Engineer: Which surface of the target, the molybdopterin synthase catalytic subunit from Pseudomonadota, does this 63-residue minibinder cover?

Target: MILVSPADFSVADQIAALRQRTAGDAGALVSFTGYVRDYAQGQGTQSLYLEHYPGMCENEILSICQEAAARWSVLDYTVVHRVGELPLSEQIVLVAVASAHRGEAFRACEYIIDALKTRAPFWKRETLSDGQKFWVQQRESDTEKTEQWRHGDKGESA

Starting binder: QEEDAEAKIEFVKRMLKWLVEEAGYEDNEEIEKALEAAKNGDDKEAFELFQRIFRKLEKKQRR

Computed backbone of the complex, before any changes:
Amino acid sequence: MILVSPADFSVADQIAALRQRTAGDAGALVSFTGYVRDYAQGQGTQSLYLEHYPGMCENEILSICQEAAARWSVLDYTVVHRVGELPLSEQIVLVAVASAHRGEAFRACEYIIDALKTRAPFWKRETLSDGQKFWVQQRESDTEKTEQWRHGDKGESA
Amino acid sequence: QEEDAEAKIEFVKRMLKWLVEEAGYEDNEEIEKALEAAKNGDDKEAFELFQRIFRKLEKKQRR
């Protein structure tokens, strides 16, 4: 089940629904929940605004989950991703994977999380406590390291 | 479906407001091409055009 929505969600309800869909077959469920944290190194993140391309984002998330299910024996999965204005500490995303054994659930869940960070088409705007707004589309912690390995960009001056 | 079409319309409105009114992006022709592609359902083209716009915006913020 994949949902991209501005509405908040209940982790407990989503886990219960996934358990219901896999009752009798699932021996393990692994989940990850992401939250808005202070990304501004003490400058005070007030909120994160997430914009997505409607339909295309959902399709990319589905593709990621199908890849994970093809690589590991996944019984079912849930991805809920919020969009819009998310204040500090709000839930951003839930990824939950059910499988017969924990090894596949851990691997598939981690694969989906990692792929979401690099492939899901979101545009991000951070708002600081002083009201300043700036784009964080290419987050230094994730994107810069990935770009350096993938493209050899270390030769270019910043 | 109707909900998907309405979501696209609202997306177009938000992107127009954001790029023109808030970010002050000056290449109106580039914005218009991206918005028109989205309205026409050329989603891959629209997404690529928006990605180009945001890369330019990000570079300007770093200057």

Analyst: It covers strands bearing the target's Glu51, Trp123, Arg125 and Trp135, plus a loop carrying Tyr53 and Pro54, mainly using its helices 1 and 3. All structures and binding effects here are computed, not measured. Each design is compared with its parent, the best so far, and replacements are always in the binder.

Engineer: What about Lys8 to Tyr and Phe11 to Met, in helix 1? Lys8 grazes target Tyr53 and Pro54; Phe11 sits against target Glu51, His52, Tyr53, Pro54 and Trp123.

Analyst: Predicted affinity falls, and no reliable pose emerges. Losing the ring may matter, but neither replacement is isolated.

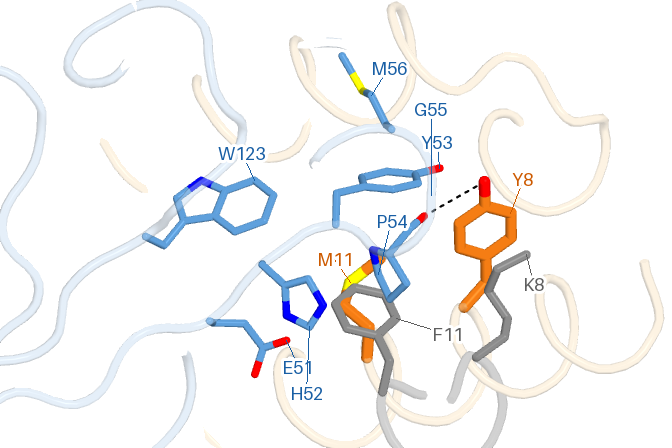
Phe11 to Met and Lys8 to Tyr, old side chains gray and new orange, with target residues including Tyr53, Pro54 and Trp123 blue. In every panel, a dashed line is a polar contact in that particular model; a bond that most other predictions lack is treated as absent in the text.

Engineer: And Ala46 to Phe with Leu57 to Phe, in helix 3? They touch target Tyr53 and Trp135, respectively.

Analyst: Computed binding goes down sharply. The binder's placement is uncertain; perhaps a ring cannot fit where alanine sat.

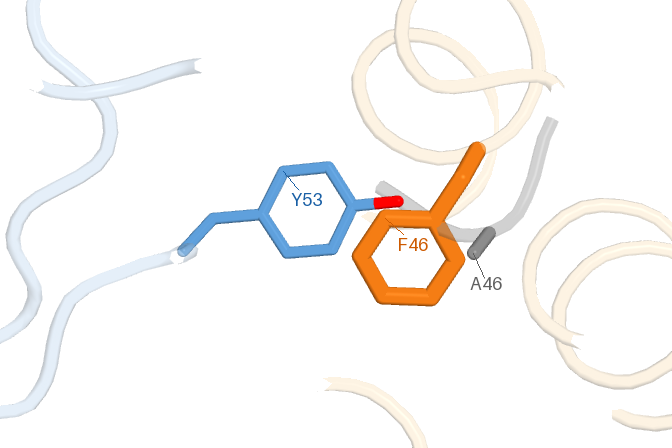
Ala46 to Phe beside target Tyr53.

Engineer: Phe50 to Tyr and Gln51 to Leu? Phe50 contacts target Tyr53 and Trp123, and Gln51 hydrogen-bonds to that tryptophan.

Analyst: The modelled interaction gets much weaker, with no dependable structure. Leucine's side chain cannot hydrogen-bond, which may contribute.

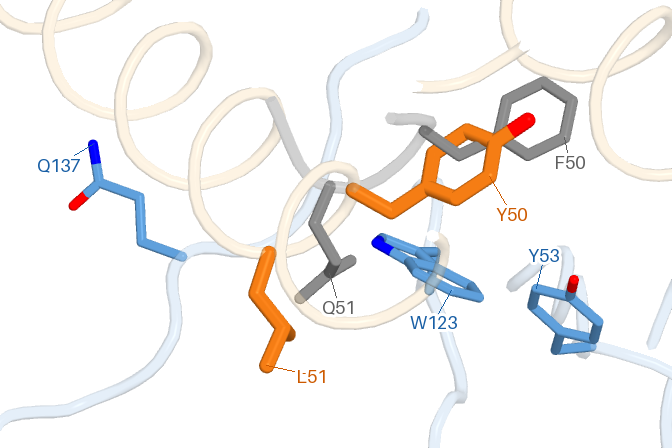
Phe50 to Tyr and Gln51 to Leu near target Tyr53 and Trp123.

Engineer: Phe11 to Tyr, at the target loop, and Arg14 to Met? Arg14 hydrogen-bonds to target Tyr49 and salt-bridges target Glu51.

Analyst: Predicted affinity falls steeply. No pose is trustworthy, though removing the charge pair is a plausible cost.

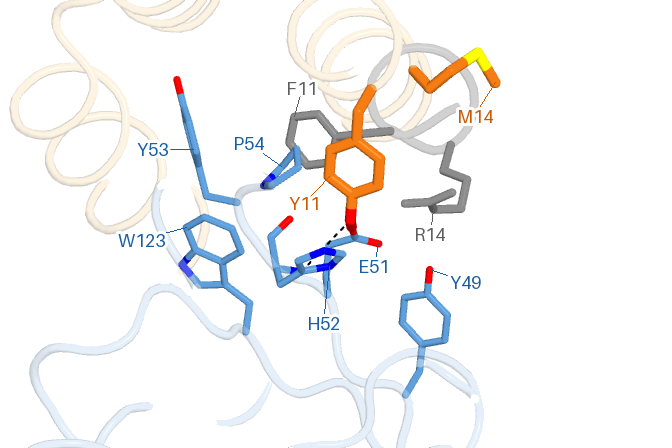
Phe11 to Tyr and Arg14 to Met near target Tyr49, Glu51 and Tyr53.

Engineer: Phe47 to Tyr and Phe54 to Met? Phe47 meets target Tyr53, Met56, Pro121 and Trp123; Phe54 spans target Trp123 and Trp135.

Analyst: Computed binding is about level, so the parent stays. Tyr47 keeps those contacts, while Met54 loses Trp135. Both could be tolerated, or their effects could cancel.

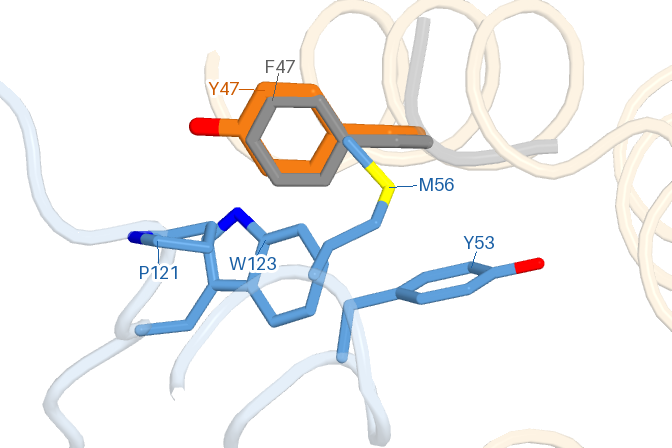
Phe47 to Tyr among target Tyr53, Met56, Pro121 and Trp123.

Engineer: Phe47 to Ile at that same patch, with Met15 to Phe? Met15 brushes target Glu51.

Analyst: The modelled interaction weakens. Phe15 has no lasting contact, and both Ile47 and binder Gln51 lose target Trp123, suggesting that a ring reaches it better.

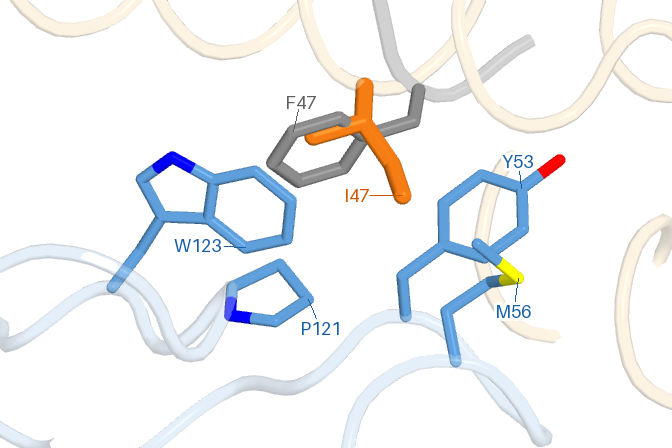
Phe47 to Ile among target Tyr53, Met56, Pro121 and Trp123.

Engineer: Trp18 to Tyr and Phe50 to Ile? Trp18 rests on target Glu51, Arg125 and Trp135, and Phe50 on target Tyr53 and Trp123.

Analyst: Computed binding goes down, without a convincing pose. Two smaller side chains may leave gaps.

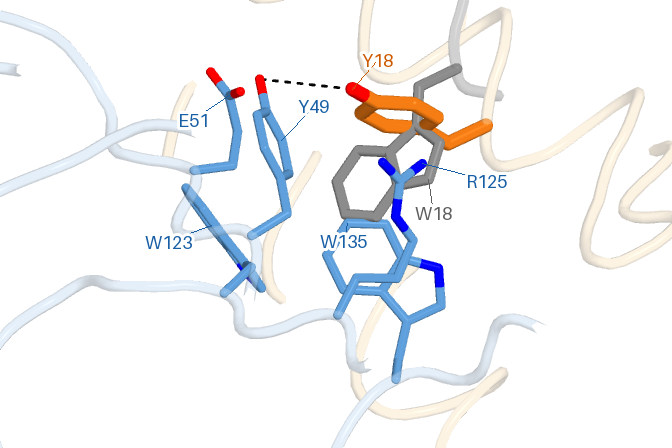
Trp18 to Tyr near target Glu51, Arg125 and Trp135.

Engineer: Lys8 to Val, at the edge of the target loop, and Phe47 to Tyr, against target Met56 and its neighbors?

Analyst: Predicted affinity rises, and this design becomes the parent. Val8 only skims target Pro54; Tyr47 contacts target Met56, Pro121 and Trp123. These contacts don't explain the gain, and neither replacement earns sole credit.

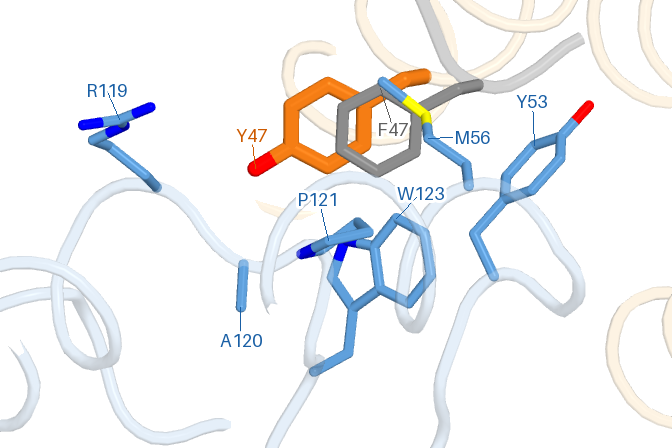
Phe47 to Tyr near target Met56, Pro121 and Trp123.

Engineer: Trp18 to Glu and Gln61 to Phe? Here Trp18 touches target Arg125 and Trp135; Gln61 touches target Phe134 and hydrogen-bonds to the Trp135 backbone.

Analyst: The modelled interaction hardly changes, so neither is kept. Glu18 salt-bridges Arg125 and contacts target Tyr49 and Trp135. Phe61 lies on target Lys133 and Phe134 without the hydrogen bond, so gains may offset losses.

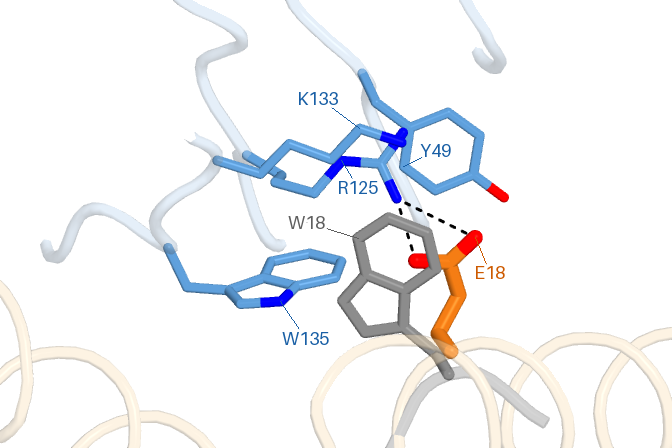
Trp18 to Glu near target Tyr49, Arg125 and Trp135.

Engineer: Phe54 to Trp and Glu58 to Met? Phe54 spans target Trp123 and Trp135; Glu58 contacts target Val136 and Gln137, hydrogen-bonding to the latter's backbone.

Analyst: Predicted affinity falls. Trp54 retains both partners, and Met58 touches Trp135 and Gln137. The missing backbone bond may matter, as may binder Leu57 leaving Trp135.

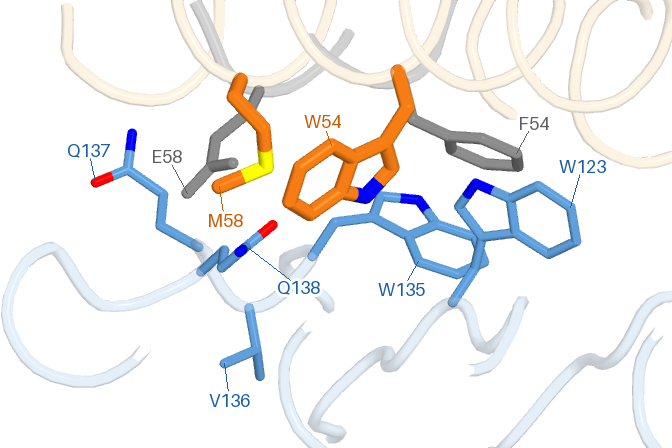
Phe54 to Trp and Glu58 to Met near target Trp123, Trp135 and Gln137.

Engineer: Phe11 to Leu, against the target loop and Trp123, with Glu22 to Pro? Glu22 salt-bridges target Arg125.

Analyst: Computed binding goes down. Leu11 loses target His52 and Trp123, and Pro22 holds no stable contact. Either loss could contribute, and proline may also disturb helix 1.

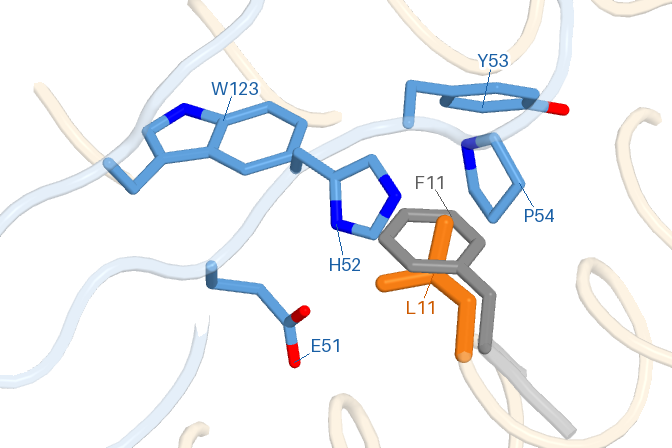
Phe11 to Leu near target His52, Tyr53 and Trp123.

Engineer: Arg14 to Glu and Glu22 to Asn? They pair with target Glu51 and Arg125, respectively.

Analyst: The modelled interaction becomes far weaker, leaving no credible pose. Probably both salt bridges go, and Glu14 may repel Glu51.

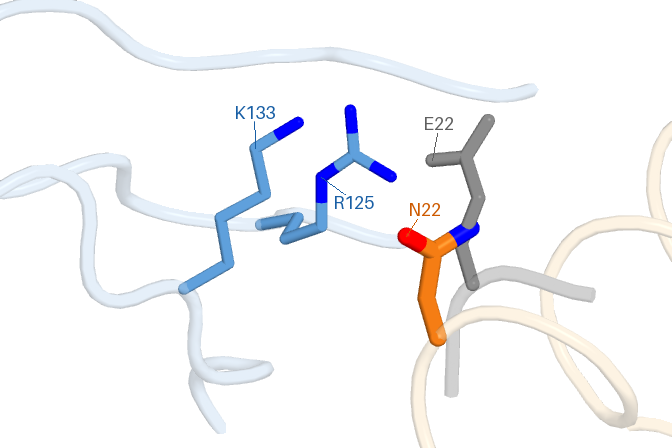
Glu22 to Asn near target Arg125 and Lys133.

Engineer: Phe11 to Leu with Ala38 to Lys, in helix 2? Both original residues touch target Tyr53.

Analyst: There is a large fall in predicted affinity. Leu11 keeps only target Glu51, and Lys38 scarcely reaches Tyr53. Packing around the loop seems to loosen.

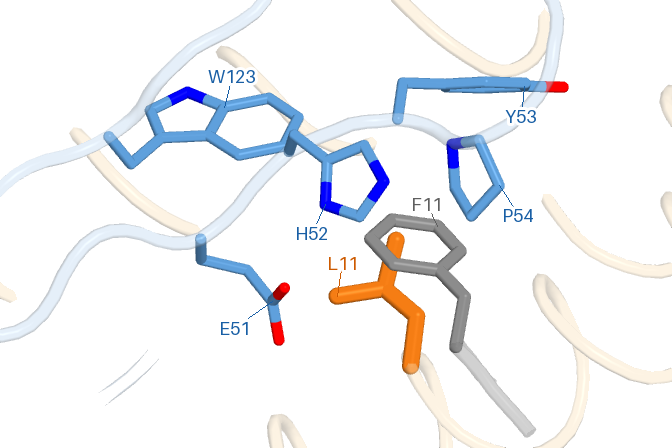
Phe11 to Leu near target Glu51, Tyr53 and Pro54.

Engineer: Phe11 to Val at that loop, and Gln61 to Met, where glutamine bonds to the target's Trp135 backbone?

Analyst: Computed binding goes far down. Val11 retains just target Glu51 and Pro54, while Met61 grazes target Lys133 and Phe134. Both ends of the interface apparently suffer.

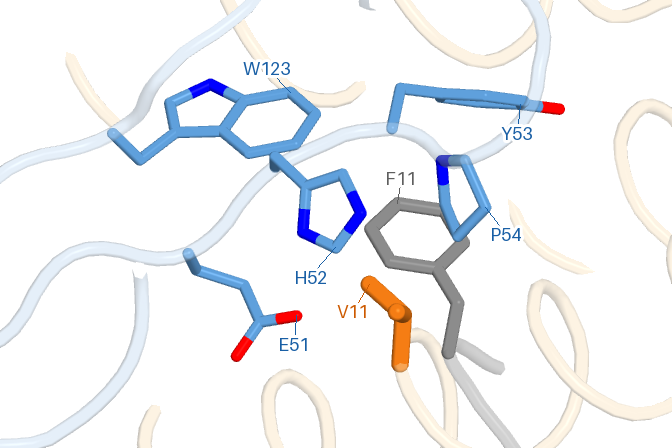
Phe11 to Val near target Glu51, Pro54 and Trp123.

Engineer: Ala7 to Asp and Leu57 to Phe? They rest on target Pro54 and Trp135, respectively.

Analyst: The modelled interaction weakens greatly. Phe57 still meets Trp135, but the binder shifts: Asp7 merely brushes target Tyr53, and binder Phe11 loses target Glu51, His52 and Pro54. A charge may suit the proline's nonpolar ring poorly.

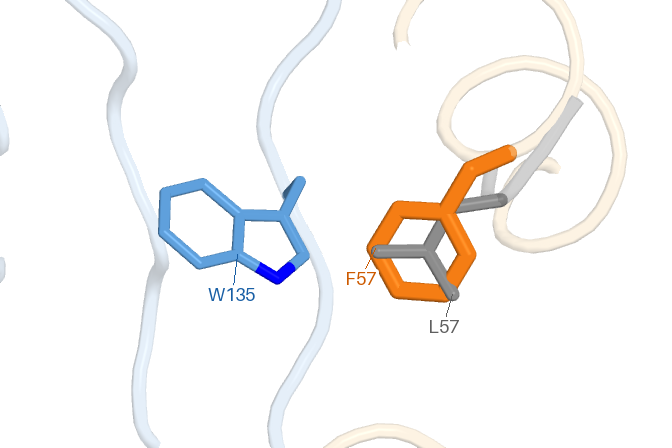
Leu57 to Phe beside target Trp135.

Engineer: Asp43 to Glu and Glu58 to Leu? Asp43 hydrogen-bonds to target Tyr53, and Glu58 to the target's Gln137 backbone.

Analyst: Predicted affinity falls markedly. Glu43 finds no consistent partner, and Leu58 lies against target Trp135 and Gln137. Losing both hydrogen bonds is a likely cause.

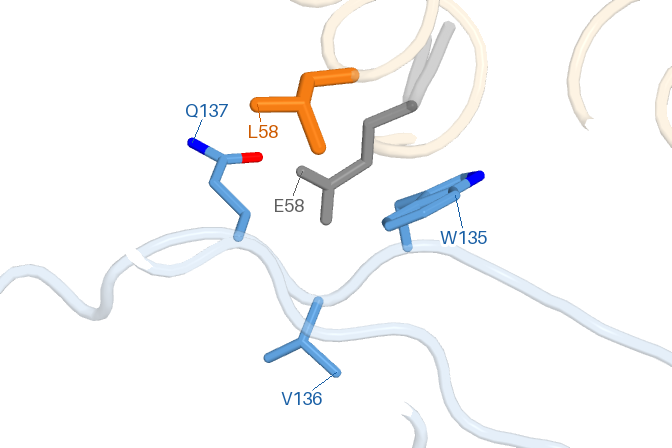
Glu58 to Leu near target Trp135, Val136 and Gln137.

Engineer: Asp43 to Ser and Gln51 to Met? The originals hydrogen-bond to target Tyr53 and Trp123.

Analyst: Computed binding goes down heavily, and the pose is unresolved. Serine may be too short for its bond, and methionine too nonpolar.

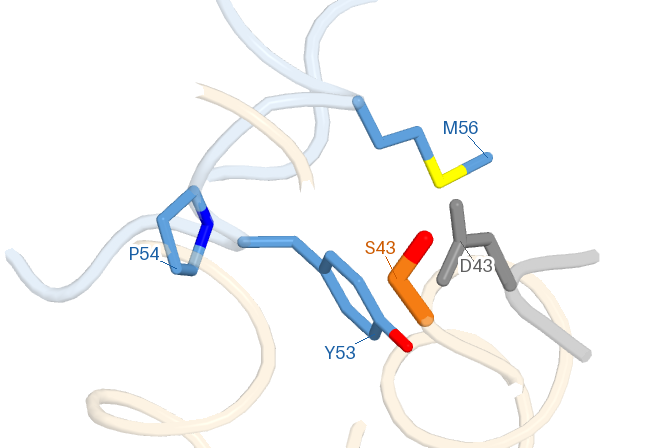
Asp43 to Ser, overlaid on the parent's pose, near target Tyr53, Pro54 and Met56.

Engineer: Ala46 to Thr, against target Tyr53, and Glu58 to Ile, against target Val136 and Gln137?

Analyst: The modelled interaction gets weaker. Thr46 keeps Tyr53, and Ile58 touches target Trp135 and Gln137 without the backbone bond. That loss may contribute, along with binder Glu22 losing its salt bridge and binder Phe50 leaving target Trp123.

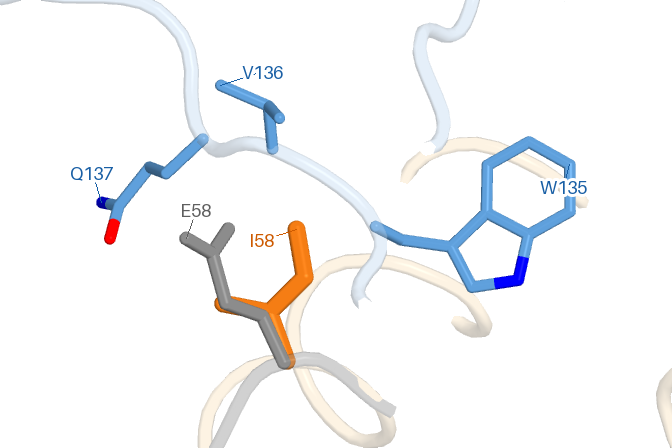
Glu58 to Ile near target Trp135, Val136 and Gln137.

Engineer: Trp18 to Met and Lys59 to Glu? Trp18 lies on target Arg125 and Trp135; Lys59, in helix 3, has no regular target contact.

Analyst: Computed binding goes up, and both are kept. Met18 contacts target Tyr49, Glu51 and Trp135, so a flexible chain may fit these strands better. Glu59 makes no persistent contact, but its charge could still contribute.

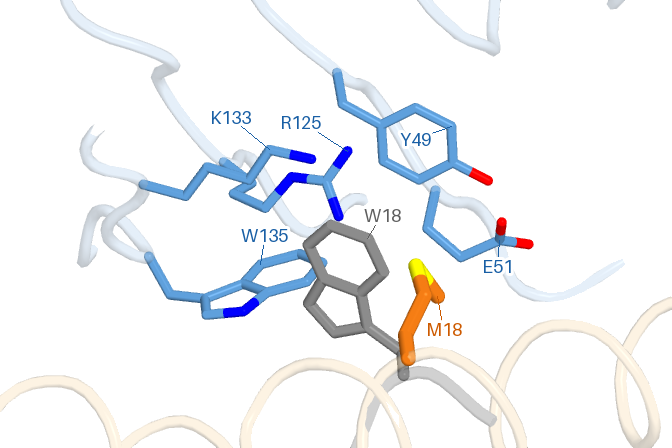
Trp18 to Met near target Tyr49, Glu51 and Trp135.

Engineer: Which design is best overall?

Analyst: The one carrying Lys8 to Val, Trp18 to Met, Phe47 to Tyr and Lys59 to Glu. Its predicted affinity is far above the start's, and its interface is confidently modelled.

Final binder: QEEDAEAVIEFVKRMLKMLVEEAGYEDNEEIEKALEAAKNGDDKEAYELFQRIFRKLEEKQRR

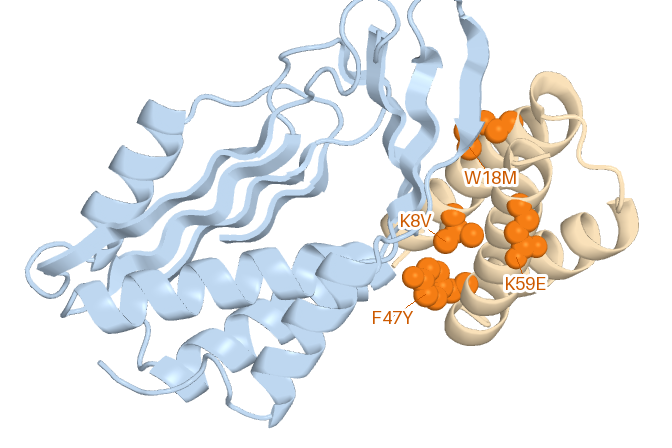
The final complex, target pale blue and binder pale orange, with side chains changed from the start as orange spheres.

Engineer: So what does this target want from a binder?

Analyst: The predictions favor aromatic rings at binder positions 11, 47, 50 and 54, covering target Tyr53, Trp123 and Trp135, with small residues at 7, 38 and 46 beside the loop and flexible methionine at 18. Around that core, they favor binder Arg14 and Glu22 paired with target Glu51 and Arg125, and hydrogen bonds from binder Asp43, Gln51 and Gln61, though the last can be lost in a design that stays level. Binder Glu58 also looks worth keeping, although its backbone bond is absent from the final model.

Because replacements come in pairs, these preferences are inferences. The predictions argue against shrinking binder Phe11, putting bulk or charge in place of those small residues, and trading away the salt bridges or the hydrogen bonds to the target's rings.